The target is a VapC toxin family PIN domain ribonuclease from Burkholderiales.

Target sequence: MEPAVSLFLDACTLIYRFEGAAPFRTAAVDLLAQLTAPQASAELLVSRLSVLECRVKPLREGNAALLKRYDDFFAAVRIVELSAVVVDAATQLRARYGLKTPDALQAACAFAASERPVFVTADAGFTKVAGLDVRLISQV

Starting minibinder: MSKEEFDALVEESIRTVKSYYNRFAKRDGTPYRVIGVAVRPEGEATNVYFEFAAGGITRYSENDVVALHLLFKD

In silico complex, binder last:
């Protein structure tokens, strides 16, 4: 059995998919399809931070349908917690690369879940992080 | 969610994911065309295998195929 590929989706990827206009939404889904097909095995992961970030707007706006879509998705994926180890790693990433705190936490969660994480995002700022296999959602 | 409801969701998810890969393959003319799907109990888990025309087999847990369904559907 070949090693599983760990696909870590940051918050902007989820927002593009579930809230984005068609060009952004299509770009996100197309990349995810490319990354998941013909793999030996694939696992989908998100940070607990993305649970927070994705749920704020639908809660504020009373959008129960969108909140349910997010919560259904989060129930089906592995969620990486914001542990002390993750926070310490995020501190190091922020110090080294100048990432803003939410981004540093996202990257730290990806490294906590896999030695070789594939990191799906729309933010090119992650490309400077050594050891992070960044896959960018297409420009629209 | 009951086991029966979950099993139905998995079956729907398999159809959605296969359908999306096949539409994507037609649009792009690439190796995403699904030629087979197998559902196999394997110890404590049940896994879903997608076989592609260009070769390669992708294995998902039932939860992962549901997650993909939720990402691809609409």
């Amino acid at each position: 059995m070949e090693p599983a590929v760990s696909l870590f989706l940051d918050a902007c990827t989820l927002i593009y998919r579930f809230e984005g206009a068609a060009p952004f939404r299509t770009a996100a889904v197309d990349l995810l399809a490319q990354l998941t097909a013909p793999q030996a095995s694939a696992e989908l992961l998100v940070s607990r931070l993305s649970v927070l970030e994705c749920r704020v707007k639908p809660l504020r706006e009373g959008n129960a349908a969108l909140l349910k879509r997010y919560d259904d998705f989060f129930a089906a994926v592995r969620i990486v917690e914001l542990s002390a180890v993750v926070v310490d790693a995020a501190t190091q990433l922020r110090a080294r690369y100048g990432l803003k705190t939410p981004d540093a936490l996202q990257a730290a969660c990806a490294f906590a879940a896999s030695e070789r994480p594939v990191f799906v995002t729309a933010d090119a700022g992650f490309t400077k992080v050594a050891g992070l296999d960044v896959r960018l959602i297409s420009q629209v | 969610m009951s086991k029966e409801e979950f099993d139905a969701l998995v079956e729907e998810s398999i159809r959605t994911v296969k359908s999306y890969y096949n539409r994507f393959a037609k649009r792009d003319g690439t190796p995403y065309r699904v030629i087979g799907v197998a559902v196999r109990p394997e110890g404590e888990a049940t896994n879903v295998y997608f076989e592609f025309a260009a070769g390669g087999i992708t294995r998902y847990s039932e939860n992962d195929v549901v997650a993909l369904h939720l990402l691809f559907k609409d």

All the structures and outcomes described here were predicted by a model, and none was measured in an experiment.

The first step, L70E in the binder's second helix, scored far below the starting design. The leucine had rested against target D72 and F73, with a backbone hydrogen bond to target R17. With glutamate there, the binder could not be placed reliably on the target. A plausible reading is that a negative charge is unwelcome beside an aspartate and makes poor cover for a phenyl ring. The starting design remained the template, meaning the best design so far and the one on which the next change was made.

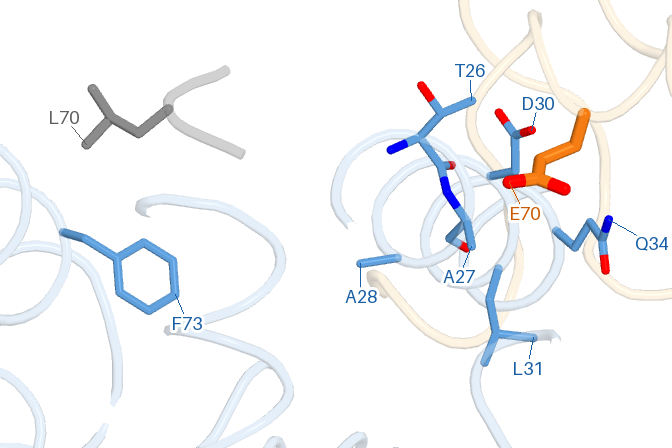
L70E laid onto the earlier design's pose, with the old side chain in gray, the new one in orange and target residues, including D30, L31 and F73, in blue. In every panel, a dashed line is a polar contact in that particular model; the text counts only contacts that most of the models share.

R59Y, in the binder's third strand, made the modelled interaction much weaker and was dropped. The arginine had paired backbone to backbone with target A40. Tyrosine kept that pairing, lay against target M1, A40 and S41, and hydrogen bonded to S41. Elsewhere the binder picked up contacts with target L32 and R69, but binder Y20 lost its hydrogen bond to target D30 and binder A67 left target F73. The ring may have shifted how the binder sat, though the contacts do not clearly explain so large a drop.

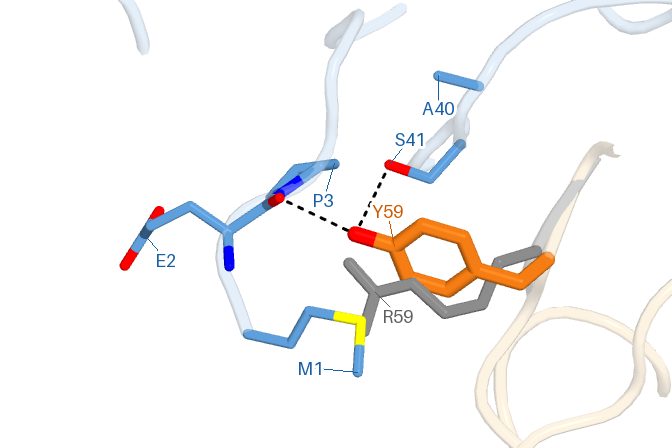
R59Y with target M1, E2, P3, A40 and S41.

With Y20V, in the first helix, the design scored level with the template, which stayed as it was. The tyrosine had covered target V29 and A33 and hydrogen bonded to D30, whereas valine only grazed A33. Binder F72 gained a contact with target L32. Despite its contacts, the tyrosine seemed to contribute little that the interface could not do without.

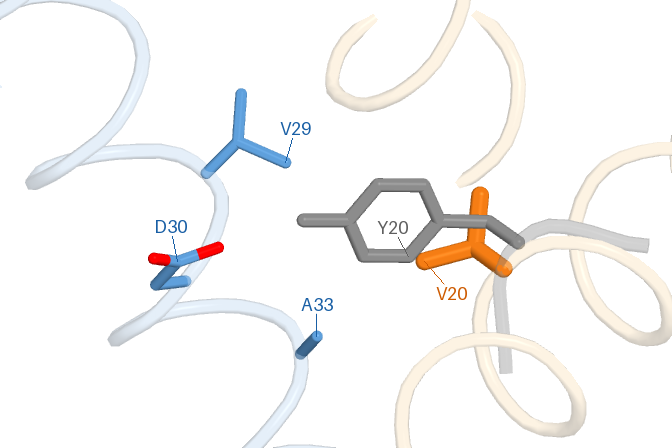
Y20V beside target V29, D30 and A33.

The next step, F24Y+Y32L, weakened the modelled interaction and was not kept. Binder F24, in the first helix, had sat on target D30, A33 and Q34, while binder Y32, in a loop, lay over target Q34, A37 and P38. Both replacements made only glancing contact. Target D30 also lost its salt bridge to binder R27 and its hydrogen bond to binder Y20, and new contacts elsewhere did not compensate. Looser packing along this target helix is a likely cause, but the blame cannot be assigned to either change alone.

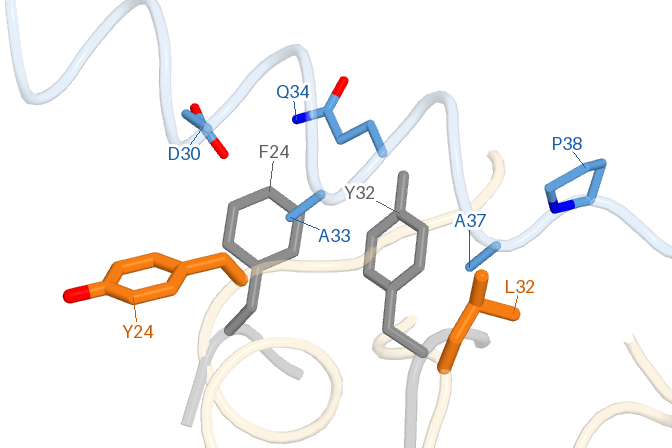
F24Y+Y32L with target D30, A33, Q34, A37 and P38.

L70Y+K73P scored far below the template and was discarded. In the template, binder L70 in the second helix and K73 in the loop after it both made backbone hydrogen bonds to target R17. The variant gave no trustworthy arrangement of the two chains, so its contacts could not be read. Proline restricts the backbone and lacks an amide hydrogen, and tyrosine needs more room than leucine, but this step alone could not separate their effects.

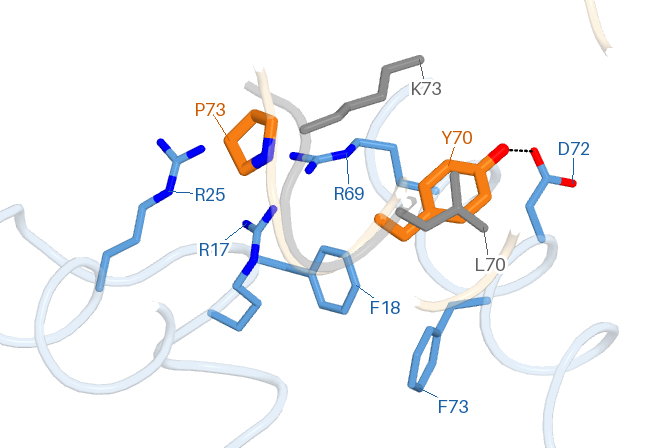
L70Y+K73P with target residues including R17, F18, D72 and F73.

I57T, in the third strand, left the modelled interaction essentially unchanged, and the template kept its isoleucine. Both side chains merely brushed target Q39 and A40, which probably explains why the added polarity mattered so little. Nearby, binder R59 gained a backbone pairing with target A42, while binder F52 slipped off target P38.

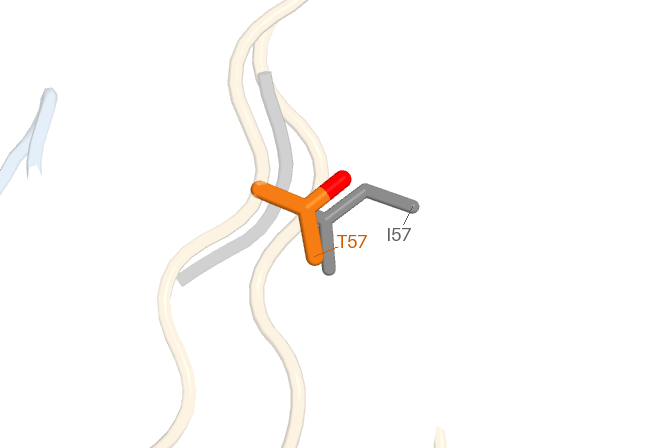
I57T, with no target residue near enough to be drawn.

L70Y on its own scored above the template and took its place. Like the leucine, the tyrosine lay against target D72 and F73, although the backbone hydrogen bond from this position to target R17 was gone. Binder D64 now reached target E43, and binder A67 reached target V77. A ring with a polar tip may suit a surface made of a phenylalanine and an aspartate, and may have helped seat the helix. The result also pointed to K73P as the damaging change in the earlier pair, since the proline was the only difference between the two variants.

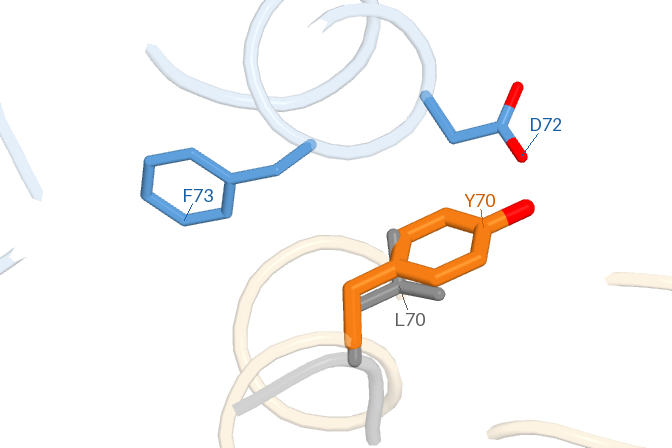
L70Y with target D72 and F73.

I57T was then made on the new template, and it scored neither clearly above nor below it. Threonine, like isoleucine, only skimmed target Q39 and A40, and this time no other contacts shifted. The change was not carried forward.

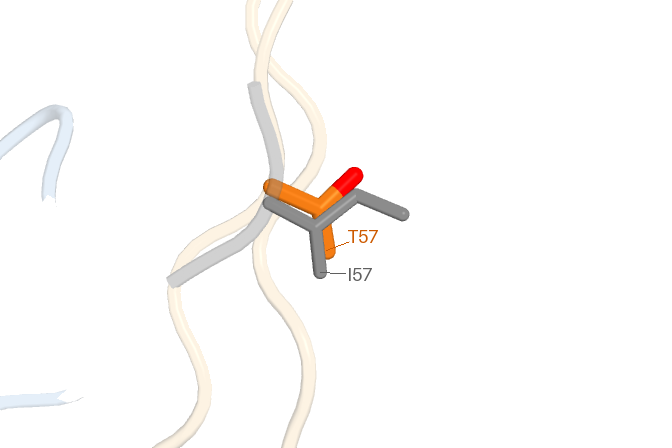
I57T in the design carrying Y70, with no target residue within drawing range.

The modelled interaction became far weaker with A67W, in the second helix. The alanine had been tucked against target F73, A76 and V77. Tryptophan kept A76 and V77 and reached target T36 and L44, but gave up F73. The effects spread to the binder's first helix, where Y20 lost target V29 and D30, and Y21 lost target A33. This suggests that the large ring wedged the two surfaces apart at a spot sized for a methyl group. Alanine stayed.

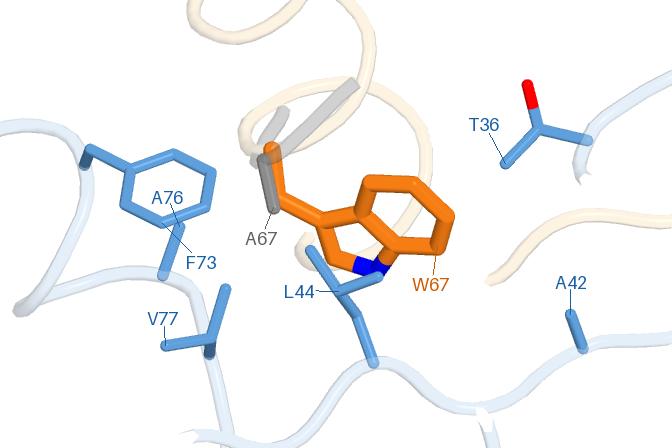
A67W among target T36, A42, L44, F73, A76 and V77.

Y60T, in the third strand, also fell far below the template and was rejected. The tyrosine had leaned on target A42 and hydrogen bonded to the backbone of target T36, whereas threonine made no lasting contact with the target. Its neighbours suffered too: binder T58 lost packing and a hydrogen bond with target Q39, and binder R59 lost its backbone pairing with target A40. A large side chain here probably helps anchor the strand, and threonine seemed too short to do that.

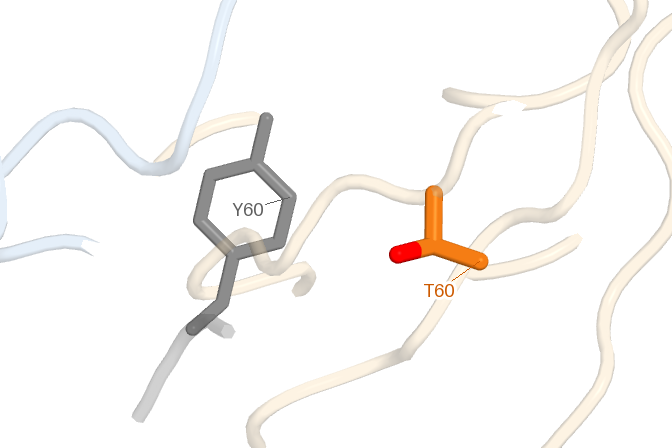
Y60T, with the old binder laid onto the new pose and no target residue close enough to show.

F52E, in the second strand, sharply weakened the modelled interaction, so the phenylalanine was retained. Its ring had covered target A37 and P38, where a target helix runs into a loop, while glutamate hardly reached P38. The binder's first helix also lost contacts with target D30 and A33. Alanine and proline side chains offer a carboxylate nothing to pair with, so the likely cost was trading nonpolar packing for an unsatisfied charge.

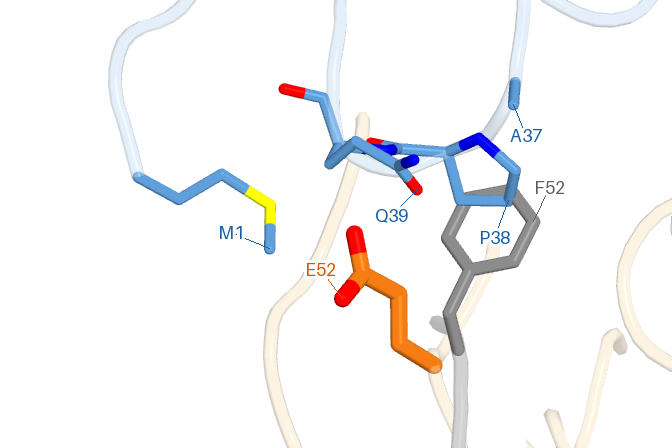
F52E with target M1, A37, P38 and Q39.

D28K+Y60F strengthened the modelled interaction, and both changes went into the template. At binder position 28, in the first helix, aspartate had made no steady contact, and lysine came just within reach of target D30. At position 60, phenylalanine gave up the hydrogen bond to the backbone of target T36 but packed against T36 as well as A42. Binder T58 now hydrogen bonded to that backbone, and binder Y70 gained a backbone hydrogen bond to target R17. Taken with Y60T, this suggested that the ring mattered more than its hydroxyl. Swapping a negative charge for a positive one near target D30 may also have helped, so neither change can claim the gain alone.

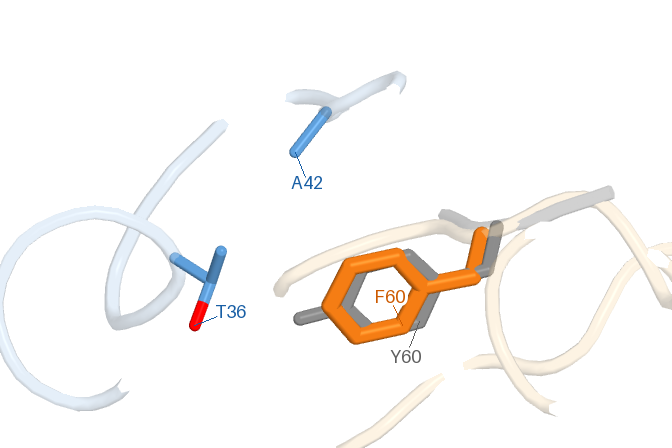
Y60F with target T36 and A42.

Y20F made no appreciable difference to the modelled interaction and was not adopted. Phenylalanine kept the packing on target V29 and A33 but, lacking a hydroxyl, lost the hydrogen bond to D30. Binder K28 formed a salt bridge with that aspartate instead. As with valine, the tyrosine's hydrogen bond looked dispensable.

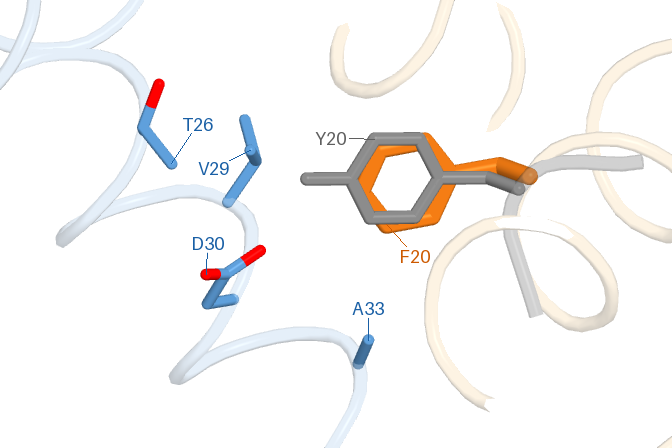
Y20F with target T26, V29, D30 and A33.

A67E put the design far below the template, which again kept its alanine. Glutamate touched target L44 and V77 but lost the alanine's contacts with F73 and A76. Some contacts formed elsewhere, yet binder Y20 lost its bond to target D30, Y21 left target A33, and F52 left target A37. The first helix had been disturbed in a similar way by tryptophan, so size was probably the shared problem, with a charge in nonpolar surroundings as a possible extra cost here.

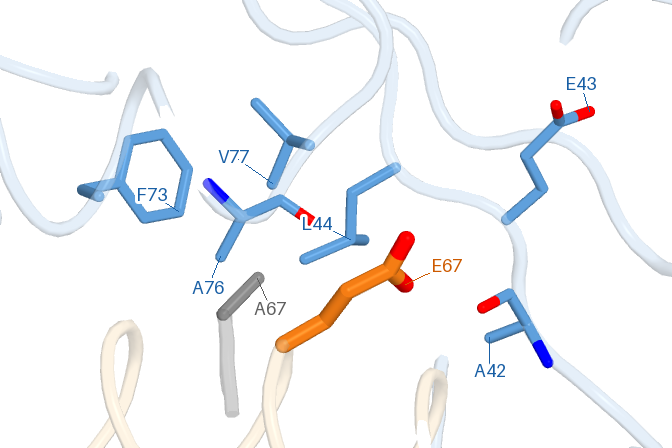
A67E among target A42, E43, L44, F73, A76 and V77.

R59N scored on a par with the template, and arginine stayed. In this template the arginine paired through its backbone with target A40 and A42 and rested on S41, and asparagine did all the same things. The position therefore seemed to work mainly through its main chain, with no need for a positive charge, although R59Y had shown that not every side chain was tolerated.

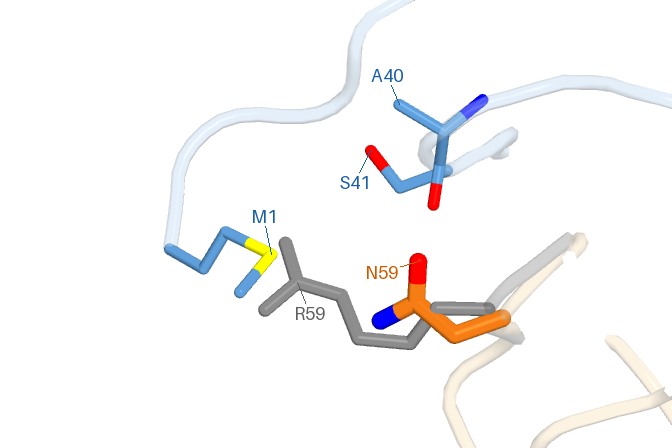
R59N with target M1, A40 and S41.

With G56N, in the third strand, the modelled interaction got stronger, and the variant became the template. Glycine had only grazed target P38, while asparagine hydrogen bonded to the backbone of target A37. Binder T58 moved its hydrogen bond from the backbone of target T36 to that of A37 and lost its main-chain pairing with target Q39, and binder F52 came off target P38. Carbonyls at the end of a helix often lack partners, so the asparagine may have helped by capping the target helix.

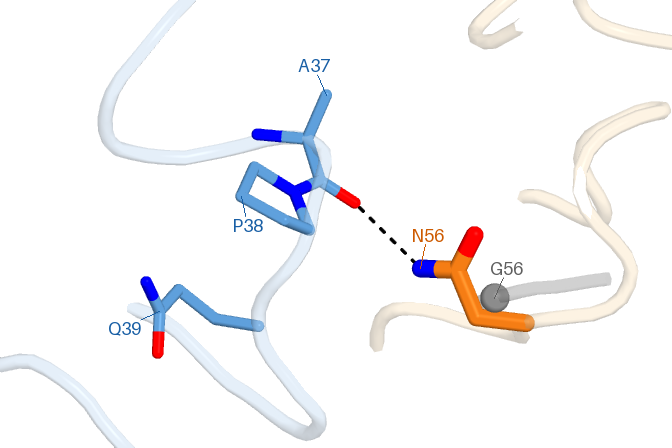
G56N with target A37, P38 and Q39.

Y20R left the design about even with the template and was set aside. Arginine kept the contact with target V29 but lost the tyrosine's packing on A33 and its hydrogen bond to D30, and no salt bridge replaced that bond. Binder F72 picked up target L32, as it had with Y20V, which may have offset the loss.

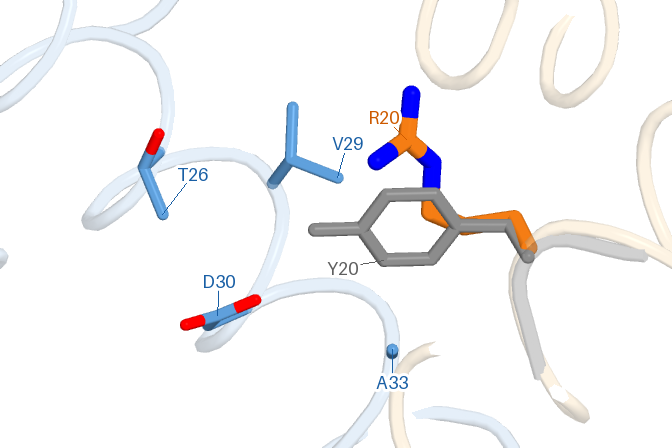
Y20R with target T26, V29, D30 and A33.

After N63D, in the second helix, the modelled interaction held steady, and the template was unchanged. Asparagine and aspartate both had only slight contact with target A76, so this position was probably too peripheral for the new charge to matter.

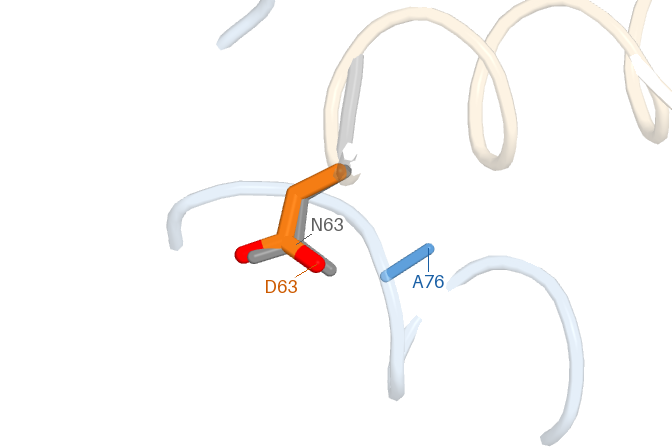
N63D beside target A76.

The best design overall carried D28K+G56N+Y60F+L70Y. It scored far above the starting design, and its interface was predicted with confidence.

Final sequence: MSKEEFDALVEESIRTVKSYYNRFAKRKGTPYRVIGVAVRPEGEATNVYFEFAAGNITRFSENDVVALHYLFKD

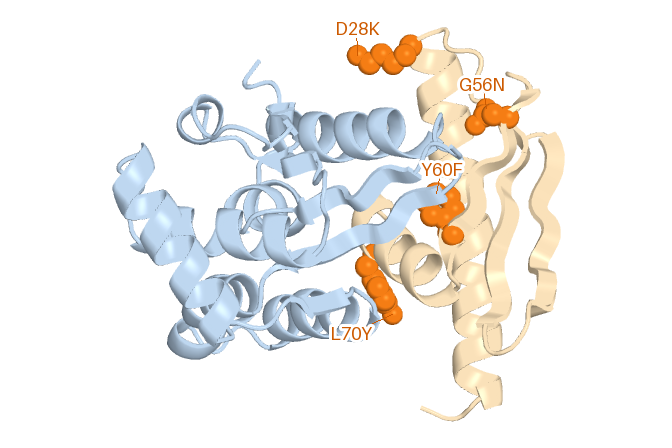
The whole final complex, with the target in pale blue, the binder in pale orange and the side chains that differ from the start as orange spheres.

Taken together, the predictions favored aromatic cover over the target stretch from V29 to P38, supplied by binder Y21, F24, Y32, F52 and F72. Glutamate at 52 was very costly, and changing 24 and 32 together also hurt, while 21 and 72 were never varied. Binder R27 formed a salt bridge with target D30, and the lysine at 28 came in as part of a favorable pair. Binder position 20 was permissive, accepting valine, phenylalanine or arginine.

Along target T36 to A42, the predictions favored a binder strand that satisfied the target's backbone, with asparagine at 56, threonine at 58 and main-chain pairing at 59, supported by an aromatic ring at 60. Arginine and asparagine served equally at 59. Tyrosine at 59 and the short threonine at 60 were the choices to avoid.

On the target surface around F18, L44, F73 and A76, they favored a close-fitting, largely hydrophobic binder helix, with a small alanine at 67 and tyrosine in preference to leucine at 70. Binder L68 and L71 added packing, though neither was varied, and the backbone of binder residues 70, 71 and 73 hydrogen bonded to target R17. Here the predictions argued against bulk or a negative charge at 67, glutamate at 70 and proline at 73.